Student: My target is a STAS domain protein from a mine drainage metagenome: MDYEIIVDQDSVGTLRCQGRLTLPASGGFATVSDQMKATGCRTWIVDLSGVDFIDSAGMWTLLMMRDVVMQMNGRLTLSGAAGQVAKALRLTRFDDLIGVEP

My starting nanobody, numbered sequentially along the chain: QVQLQESGGGLVQPGGSLRLSCAASGSISSYYAVGWYRQTPGNQRELVATILGDTFTSYADSLKGRFTISRENAENTVYLQMNSLKPEDTAIYYCKYNDFSRNRPGKSYWGQGTQVTVSS

In silico complex, binder last:
């Protein structure tokens, strides 16, 4: 999974993801988590508009990212999910746990 | 607190099958994930399969179609059905449980492991 971190002037962090959000990037989560912490932002959006496939390991990773932000007394939401990704979020009732932006 | 108990390991011939169980007890969350991992001596634990919610799954590519993860909610038990076993599947298999809730970070727990040995 490729990603980009964008911080705006209101200290809102955006994690823009591209490609497939799946199992293998275990070391990738630790790196992303450290980068998110280093920004000092406590409001986060994960932009899934560039993600074309997610599996349960990928969804587990999103929940761990939420937990990191919660431990910083922040809030993380998801945006831009479409296609298979939107279906997966709906089938697993992911919005019971993470806010989803229009 | 959550306690995990794995069972179902053992010695089996190549081509055989085993069914591993991971039974969770204690303060079980209404929303949780379970993953099966395996470990050979000198190596890191490798993810085998995950299940999130009721039926959303993933599998390591190398296992392609031989293993199936499933969940029995009435007993808080997750199974790993392992078919067409090969000697390279010999490992200690661990389950990992991770709860999730809207209002707090989740916690994770590991089982003690169950040995699977595939040998003629």
């Amino acid at each position: 999974m490729d990603y980009e971190i964008i911080v705006d002037q209101d200290s809102v962090g955006t994690l823009r993801c591209q490609g497939r959000l799946t199992l293998p990037a275990s070391g990738g989560f630790a790196t992303v988590s450290d980068q998110m912490k280093a920004t000092g932002c406590r409001t986060w959006i994960v932009d899934l508009s560039g993600v074309d496939f997610i599996d349960s390991a990928g969804m587990w990773t999103l929940l761990m990212m939420r937990d990191v932000v919660m431990q910083m007394n922040g809030r993380l939401t998801l945006s831009g999910a479409a296609g298979q990704v939107a279906k997966a979020l709906r089938l697993t009732r992911f919005d019971d746990l993470i806010g989803v932006e229009p | 607190q959550v306690q995990l108990q794995e069972s179902g390991g053992g010695l089996v011939q190549p081509g055989g099958s085993l069914r591993l169980s991971c039974a969770a007890s204690g303060s079980i969350s209404s929303y949780y994930a379970v993953g099966w991992y395996r470990q050979t001596p000198g190596n890191q634990r490798e993810l085998v399969a995950t299940i999130l919610g009721d039926t959303f799954t993933s599998y390591a590519d190398s296992l392609k179609g031989r293993f199936t993860i499933s969940r029995e909610n009435a007993e808080n038990t997750v199974y790993l059905q392992m078919n067409s076993l090969k000697p390279e599947d010999t490992a200690i298999y661990y389950c990992k449980y991770n709860d999730f809730s809207r209002n707090r970070p989740g916690k994770s727990y590991w089982g003690q492991g169950t040995q699977v040995t595939v040998s003629s």

Tutor: All structures and binding outcomes here are computed predictions, not measurements.

Student: The first round changes the binder's G to S at position 35, L to I at 52 and N to F at 103. L52 rests on target M59, while G35 and N103 graze target W60 and M70. Do the predictions make this worth synthesizing?

Tutor: No, it is predicted to bind far worse. No reliable pose emerges, so I can't single out a substitution.

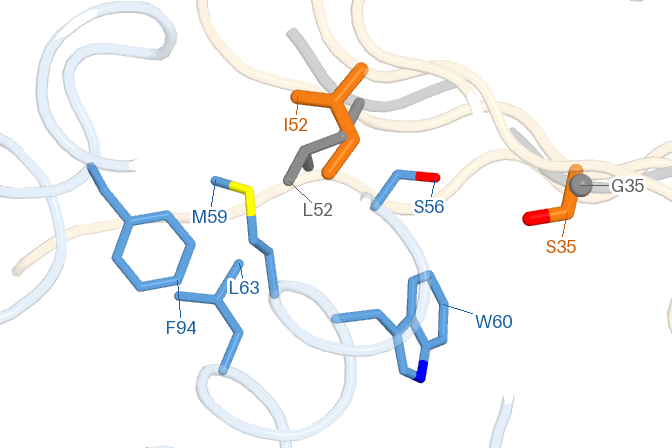
L to I at 52 and G to S at 35 near target M59 and W60, with old side chains gray, new ones orange and target residues blue. The close-ups each come from a single predicted structure, whose polar contacts are dashed; only those that persist from model to model count as bonds in the text.

Student: Next come N to R at position 98, N to G at 103 and G to Q at 106, all in CDR3. N98 lies against target W60, and G106's backbone hydrogen-bonds to target D67. Would you expect a looser hold?

Tutor: Yes, the predicted hold is much looser, and the placement is uncertain. Two larger side chains may crowd the target's helix, but that is a guess.

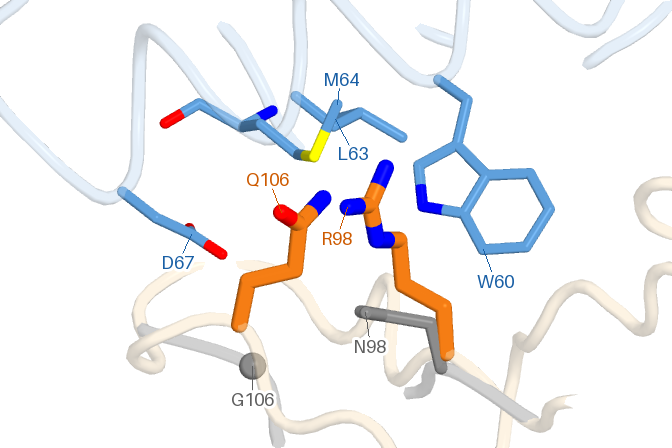
N to R at 98 and G to Q at 106, overlaid on the earlier pose near target W60 and D67.

Student: Does F to W at position 100 strengthen predicted binding? This CDR3 ring touches target W60, L63 and L97.

Tutor: Yes, stronger binding is predicted, and this becomes the working design. Tryptophan keeps those contacts and adds a hydrogen bond to target D67. Its ring NH, which phenylalanine lacks, probably suits this greasy patch with an acidic edge.

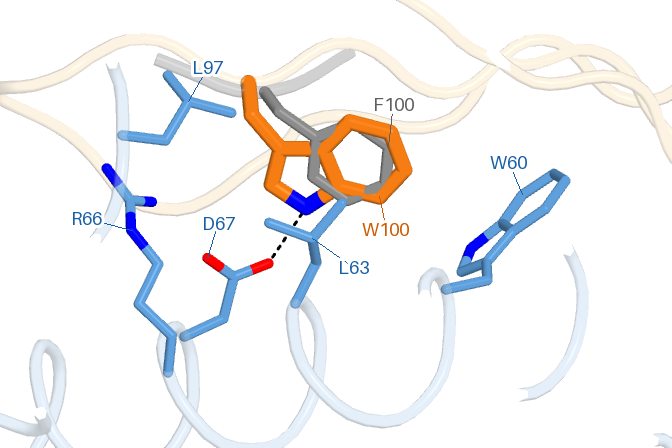
F to W at 100 among target W60, L63, D67 and L97.

Student: In CDR2, S58 touches target D55 and hydrogen-bonds to target S56 and A57. Would S to Y at position 58 make a stronger or weaker candidate?

Tutor: Weaker, the prediction suggests. Tyrosine leans on target A57, but of the hydrogen bonds only the backbone one to S56 survives. A small hydroxyl seems to fit this polar spot better.

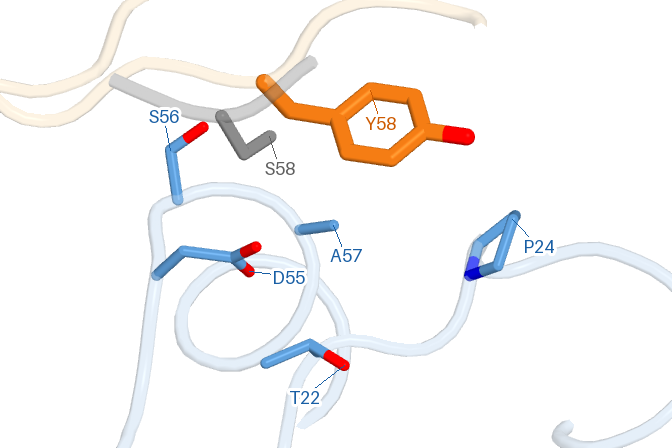
S to Y at 58 beside target D55, S56 and A57.

Student: Is F to I at position 56 worth making? This CDR2 residue contacts target I54, D55, S56, M59, A88 and T92.

Tutor: Likely so: predicted binding improves, and the working design takes it. Isoleucine keeps all those partners except I54, while binder S58 trades hydrogen bonds to target S56 and A57 for one to D55. A more compact hydrophobic residue may let the loop settle better.

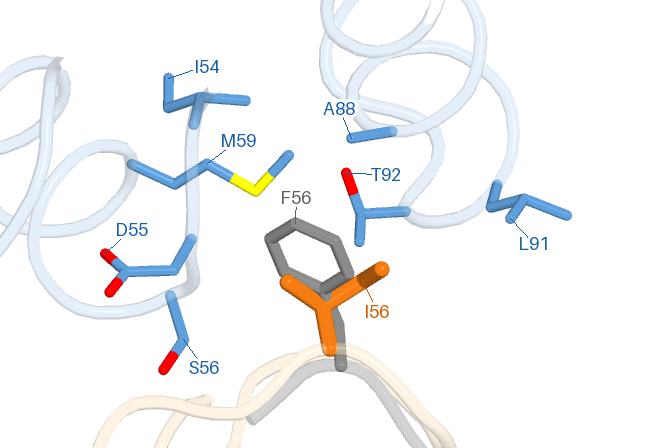
F to I at 56 among target D55, S56, M59, A88 and T92.

Student: Now take Y to I at position 31, S to F at 58 and N to T at 98. Y31, in CDR1, hydrogen-bonds to target T92's backbone and touches L97; S58 bonds to target D55, and N98 meets W60. Does the modelled hold loosen?

Tutor: Yes, greatly in the prediction, with no dependable pose. Removing two hydroxyls may contribute, though the effects can't be separated.

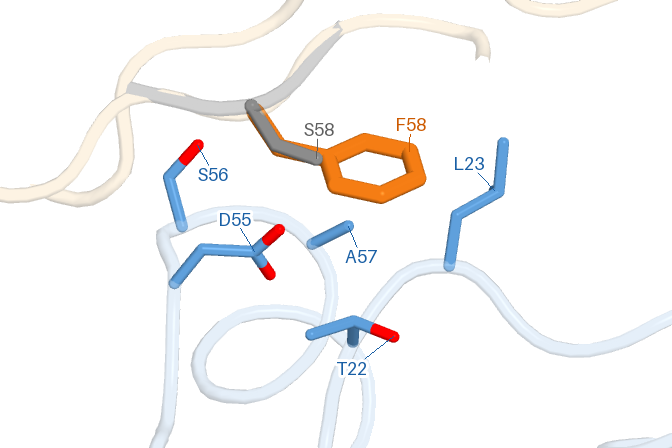
S to F at 58, overlaid on the earlier pose near target D55, S56 and A57.

Student: What about T to S at position 50, S to P at 101 and N to D at 103? T50 hydrogen-bonds to target S56 and touches W60, S101's backbone bonds to target R66, and N103 brushes R66 and M70. Is computed binding stronger?

Tutor: Yes, it is predicted to be, and all three join the working design. Contacts at these positions hardly change, and binder W100 loses target L97, so the contacts don't explain the gain. Proline might stiffen CDR3, but no substitution can take sole credit.

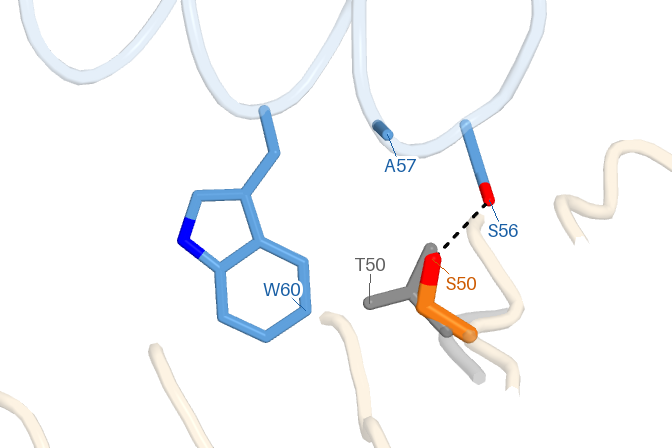
T to S at 50 beside target S56 and W60.

Student: Next are Y to I at position 31, D to T at 54 and G to S at 106. Y31 holds target T92, G106 holds target D67, and D54 has no lasting partner. Stronger or weaker?

Tutor: Much weaker, by the prediction. S106 adds a bond to target D67, but I31 shifts to target R93, and binder A33 and S50 leave W60. Those losses plausibly outweigh the extra bond.

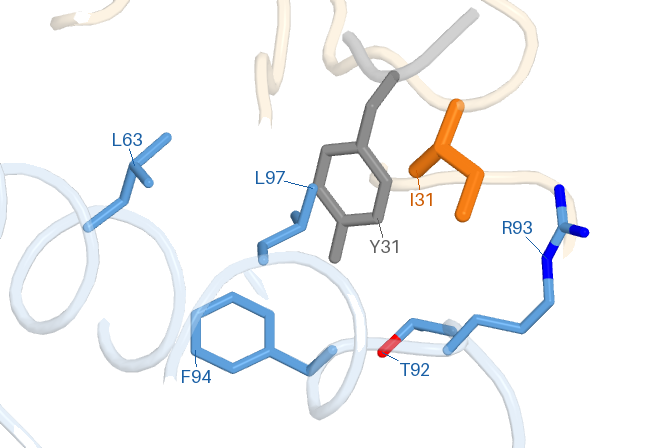
Y to I at 31 near target T92, R93 and L97.

Student: Suppose Y to I at position 31 comes with A to I at 33 and L to I at 52. A33, in CDR1, sits against target W60, and L52 against M59 and T92. Worth synthesizing?

Tutor: No, it is expected to bind worse. I31 cannot bond to target T92, I52 exchanges target M59 for S56, and binder K96 loses W60. The branched side chains may disturb the fit.

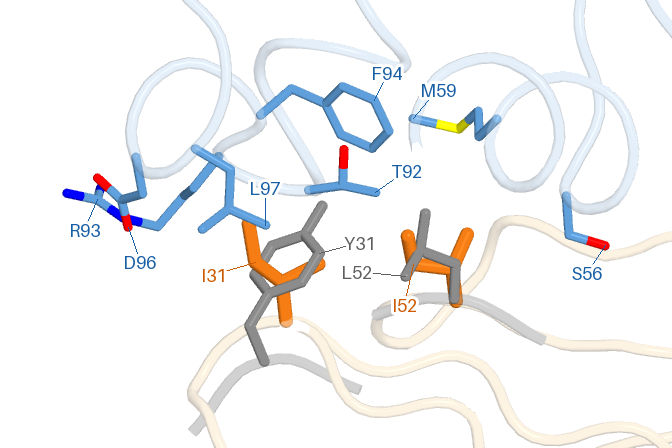
Y to I at 31 and L to I at 52 near target M59, T92 and L97.

Student: Would you expect S to R at position 30, L to I at 52 and G to S at 106 to loosen the hold? S30 only skims target R93, L52 touches M59 and T92, and G106 bonds to D67.

Tutor: Yes, a large loosening is predicted. I52 and S106 keep their partners, but R30 brings positive charge near target R93, and binder Y31 loses its bond to T92. Repulsion could be part of the cost.

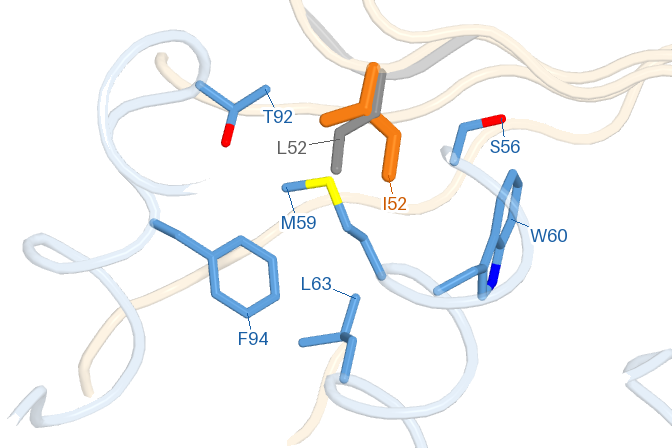
L to I at 52 near target S56, M59 and T92.

Student: Is S to N at position 50 predicted to give stronger binding? This CDR2 serine hydrogen-bonds to target S56 and touches W60.

Tutor: No, predicted binding weakens. Asparagine keeps those interactions and presses further against target S56, so lost contacts aren't the explanation. The space may simply suit something smaller.

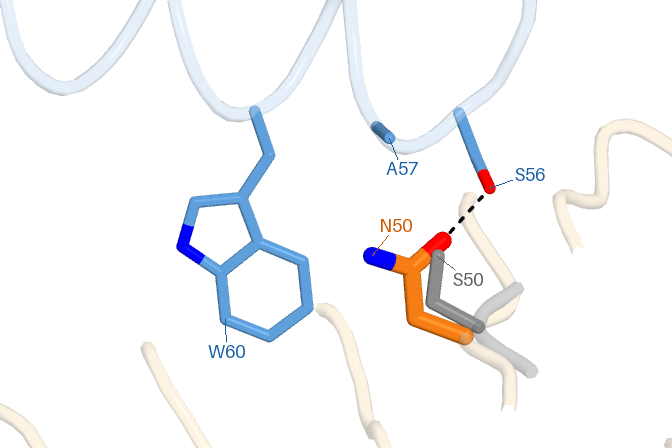
S to N at 50 beside target S56 and W60.

Student: And Y to I at position 31 alone, where tyrosine meets target T92 and L97? Stronger or weaker?

Tutor: Far weaker, it seems from the prediction. Isoleucine still touches target L97 but loses the hydrogen bond to T92's backbone. Hydrophobic contact alone apparently can't replace tyrosine's reach and hydroxyl.

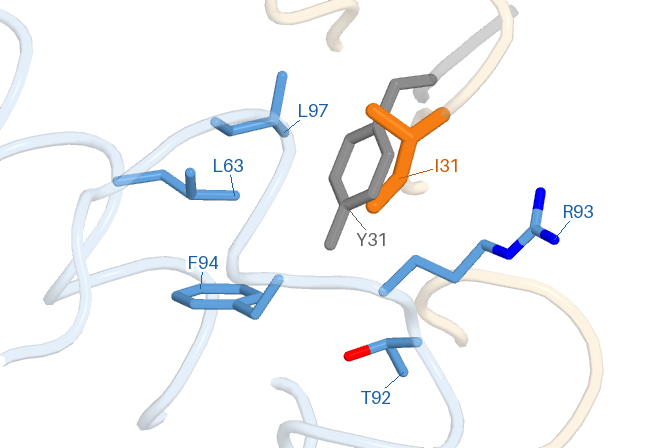
Y to I at 31 beside target T92 and L97.

Student: Is A to I at position 33 worth making alone, given that alanine rests on target W60?

Tutor: No, it is predicted to bind far worse. Isoleucine touches target W60, but binder S50 and K96 lose it, and binder S58 packs less against target S56. The bulk likely pushes its neighbors away. Oddly, the earlier variant with isoleucines at 31, 33 and 52 suffers less, so these effects don't simply add.

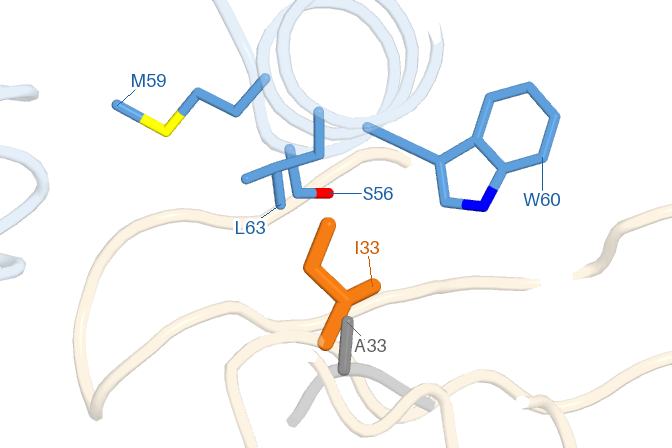
A to I at 33 beside target W60.

Student: Would you expect G to S at position 106 alone to loosen the hold? Glycine's backbone bonds to target D67.

Tutor: Yes, the modelled hold is much looser. Serine adds a bond to target D67 while binder W100 loses its own. W100 keeps that bond in some other poorly faring S106 variants, so the broader reason may be that the loop needs glycine's backbone freedom.

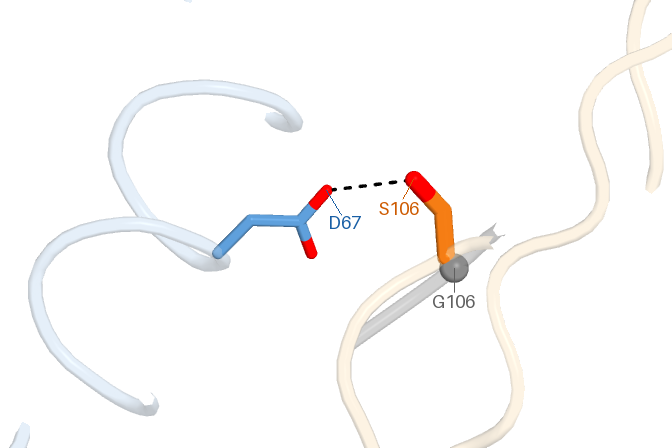
G to S at 106 beside target D67.

Student: Does N to T at position 98, which lies against target W60, strengthen modelled binding?

Tutor: No, predicted binding weakens sharply. Threonine still touches target W60, so the contacts offer no explanation. Asparagine may help shape CDR3.

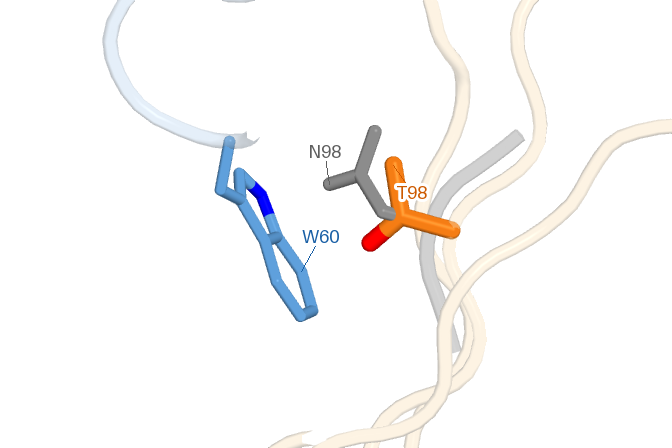
N to T at 98 beside target W60.

Student: G53 in CDR2 has no stable target contact. Is G to N at position 53 a stronger or weaker candidate?

Tutor: Weaker, as modelled. Asparagine only grazes target T92 and R93, while binder I56 loses target A88. A side chain here may distort the turn.

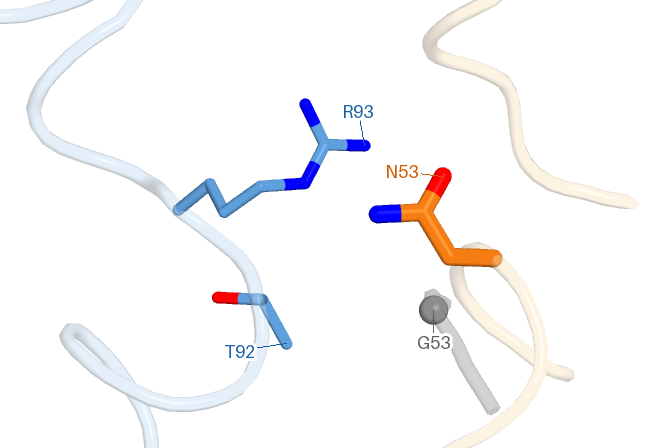
G to N at 53 near target T92 and R93.

Student: Is Y to F at position 31 worth synthesizing? Tyrosine bonds to target T92's backbone and touches L97.

Tutor: No, it is predicted to bind worse, though the drop is smaller than with isoleucine alone. Phenylalanine nestles against target L63, F94 and L97 but cannot make the hydrogen bond. That suggests both ring and hydroxyl matter.

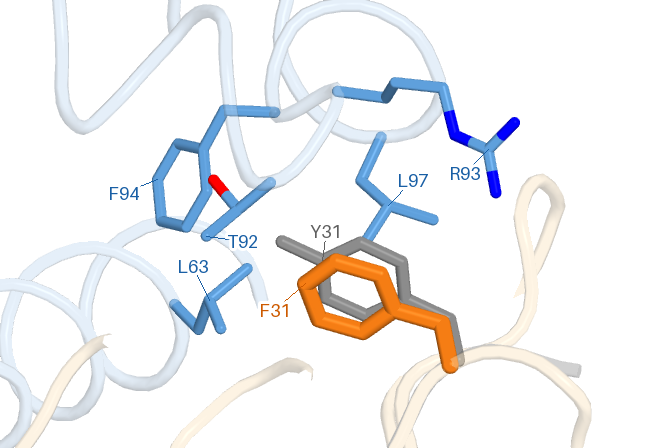
Y to F at 31 among target L63, T92, F94 and L97.

Student: Consider S to R at position 30, Y to I at 31 and G to S at 106. The original residues meet target R93, T92 and D67, respectively. Would you expect loosening?

Tutor: Yes, a large predicted loosening. R30 forms a salt bridge with target D96 but sits near the positive R93, and binder Y31's bond to T92 and W100's to D67 vanish. The bridge apparently can't offset two substitutions that are each costly alone.

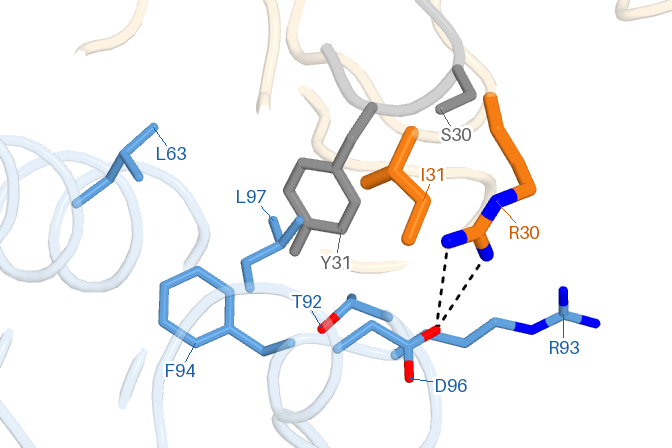
Y to I at 31 and S to R at 30 near target T92, R93 and D96.

Student: Do S to G at position 50, T to D at 57 and R to K at 102 strengthen computed binding? S50 and T57's backbone bond to target S56, and R102 bonds to target D96's backbone.

Tutor: No, predicted binding falls steeply. G50 loses steady contact, D57 barely reaches target D55 and S56, and binder S58 loses its bonds to both. K102 leaves target D96, its backbone bonding to R66. The CDR2 hydrogen-bond network seems to unravel, though blame can't be apportioned.

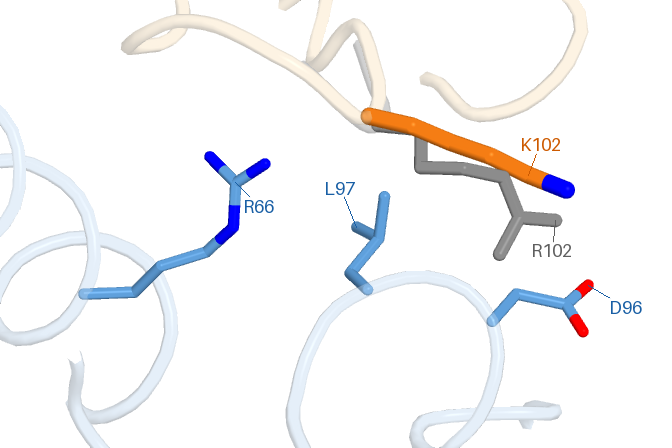
R to K at 102 near target R66 and D96.

Student: Which design comes out best overall?

Tutor: The one with W100, I56, S50, P101 and D103. It is predicted to bind far better than the start, with moderate confidence in its interface: QVQLQESGGGLVQPGGSLRLSCAASGSISSYYAVGWYRQTPGNQRELVASILGDTITSYADSLKGRFTISRENAENTVYLQMNSLKPEDTAIYYCKYNDWPRDRPGKSYWGQGTQVTVSS

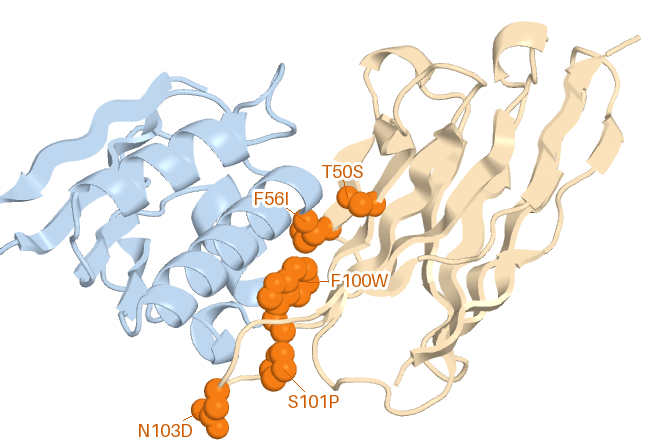
The final complex, with the target pale blue, the binder pale orange and the changed side chains as orange spheres.

Student: So what does this target want from a binder?

Tutor: The predictions favor surrounding target W60 with a small A33, N98 and W100, whose ring also reaches target L63 and bonds to D67. They favor tyrosine at binder position 31 for target T92's backbone and L97, and a compact hydrophobic I56 against target A88 and T92. Around target D55 and S56, they favor small hydroxyl residues at binder positions 50 and 58. Binder R102 holds target D96 and P105 covers M70 and Q71, though neither is tested alone.

They disfavor bulk at binder positions 33, 50 and 58, threonine at 98, losing the hydroxyl at 31, and replacing the glycines at 53 and 106. An added contact tends not to pay when it displaces those already there.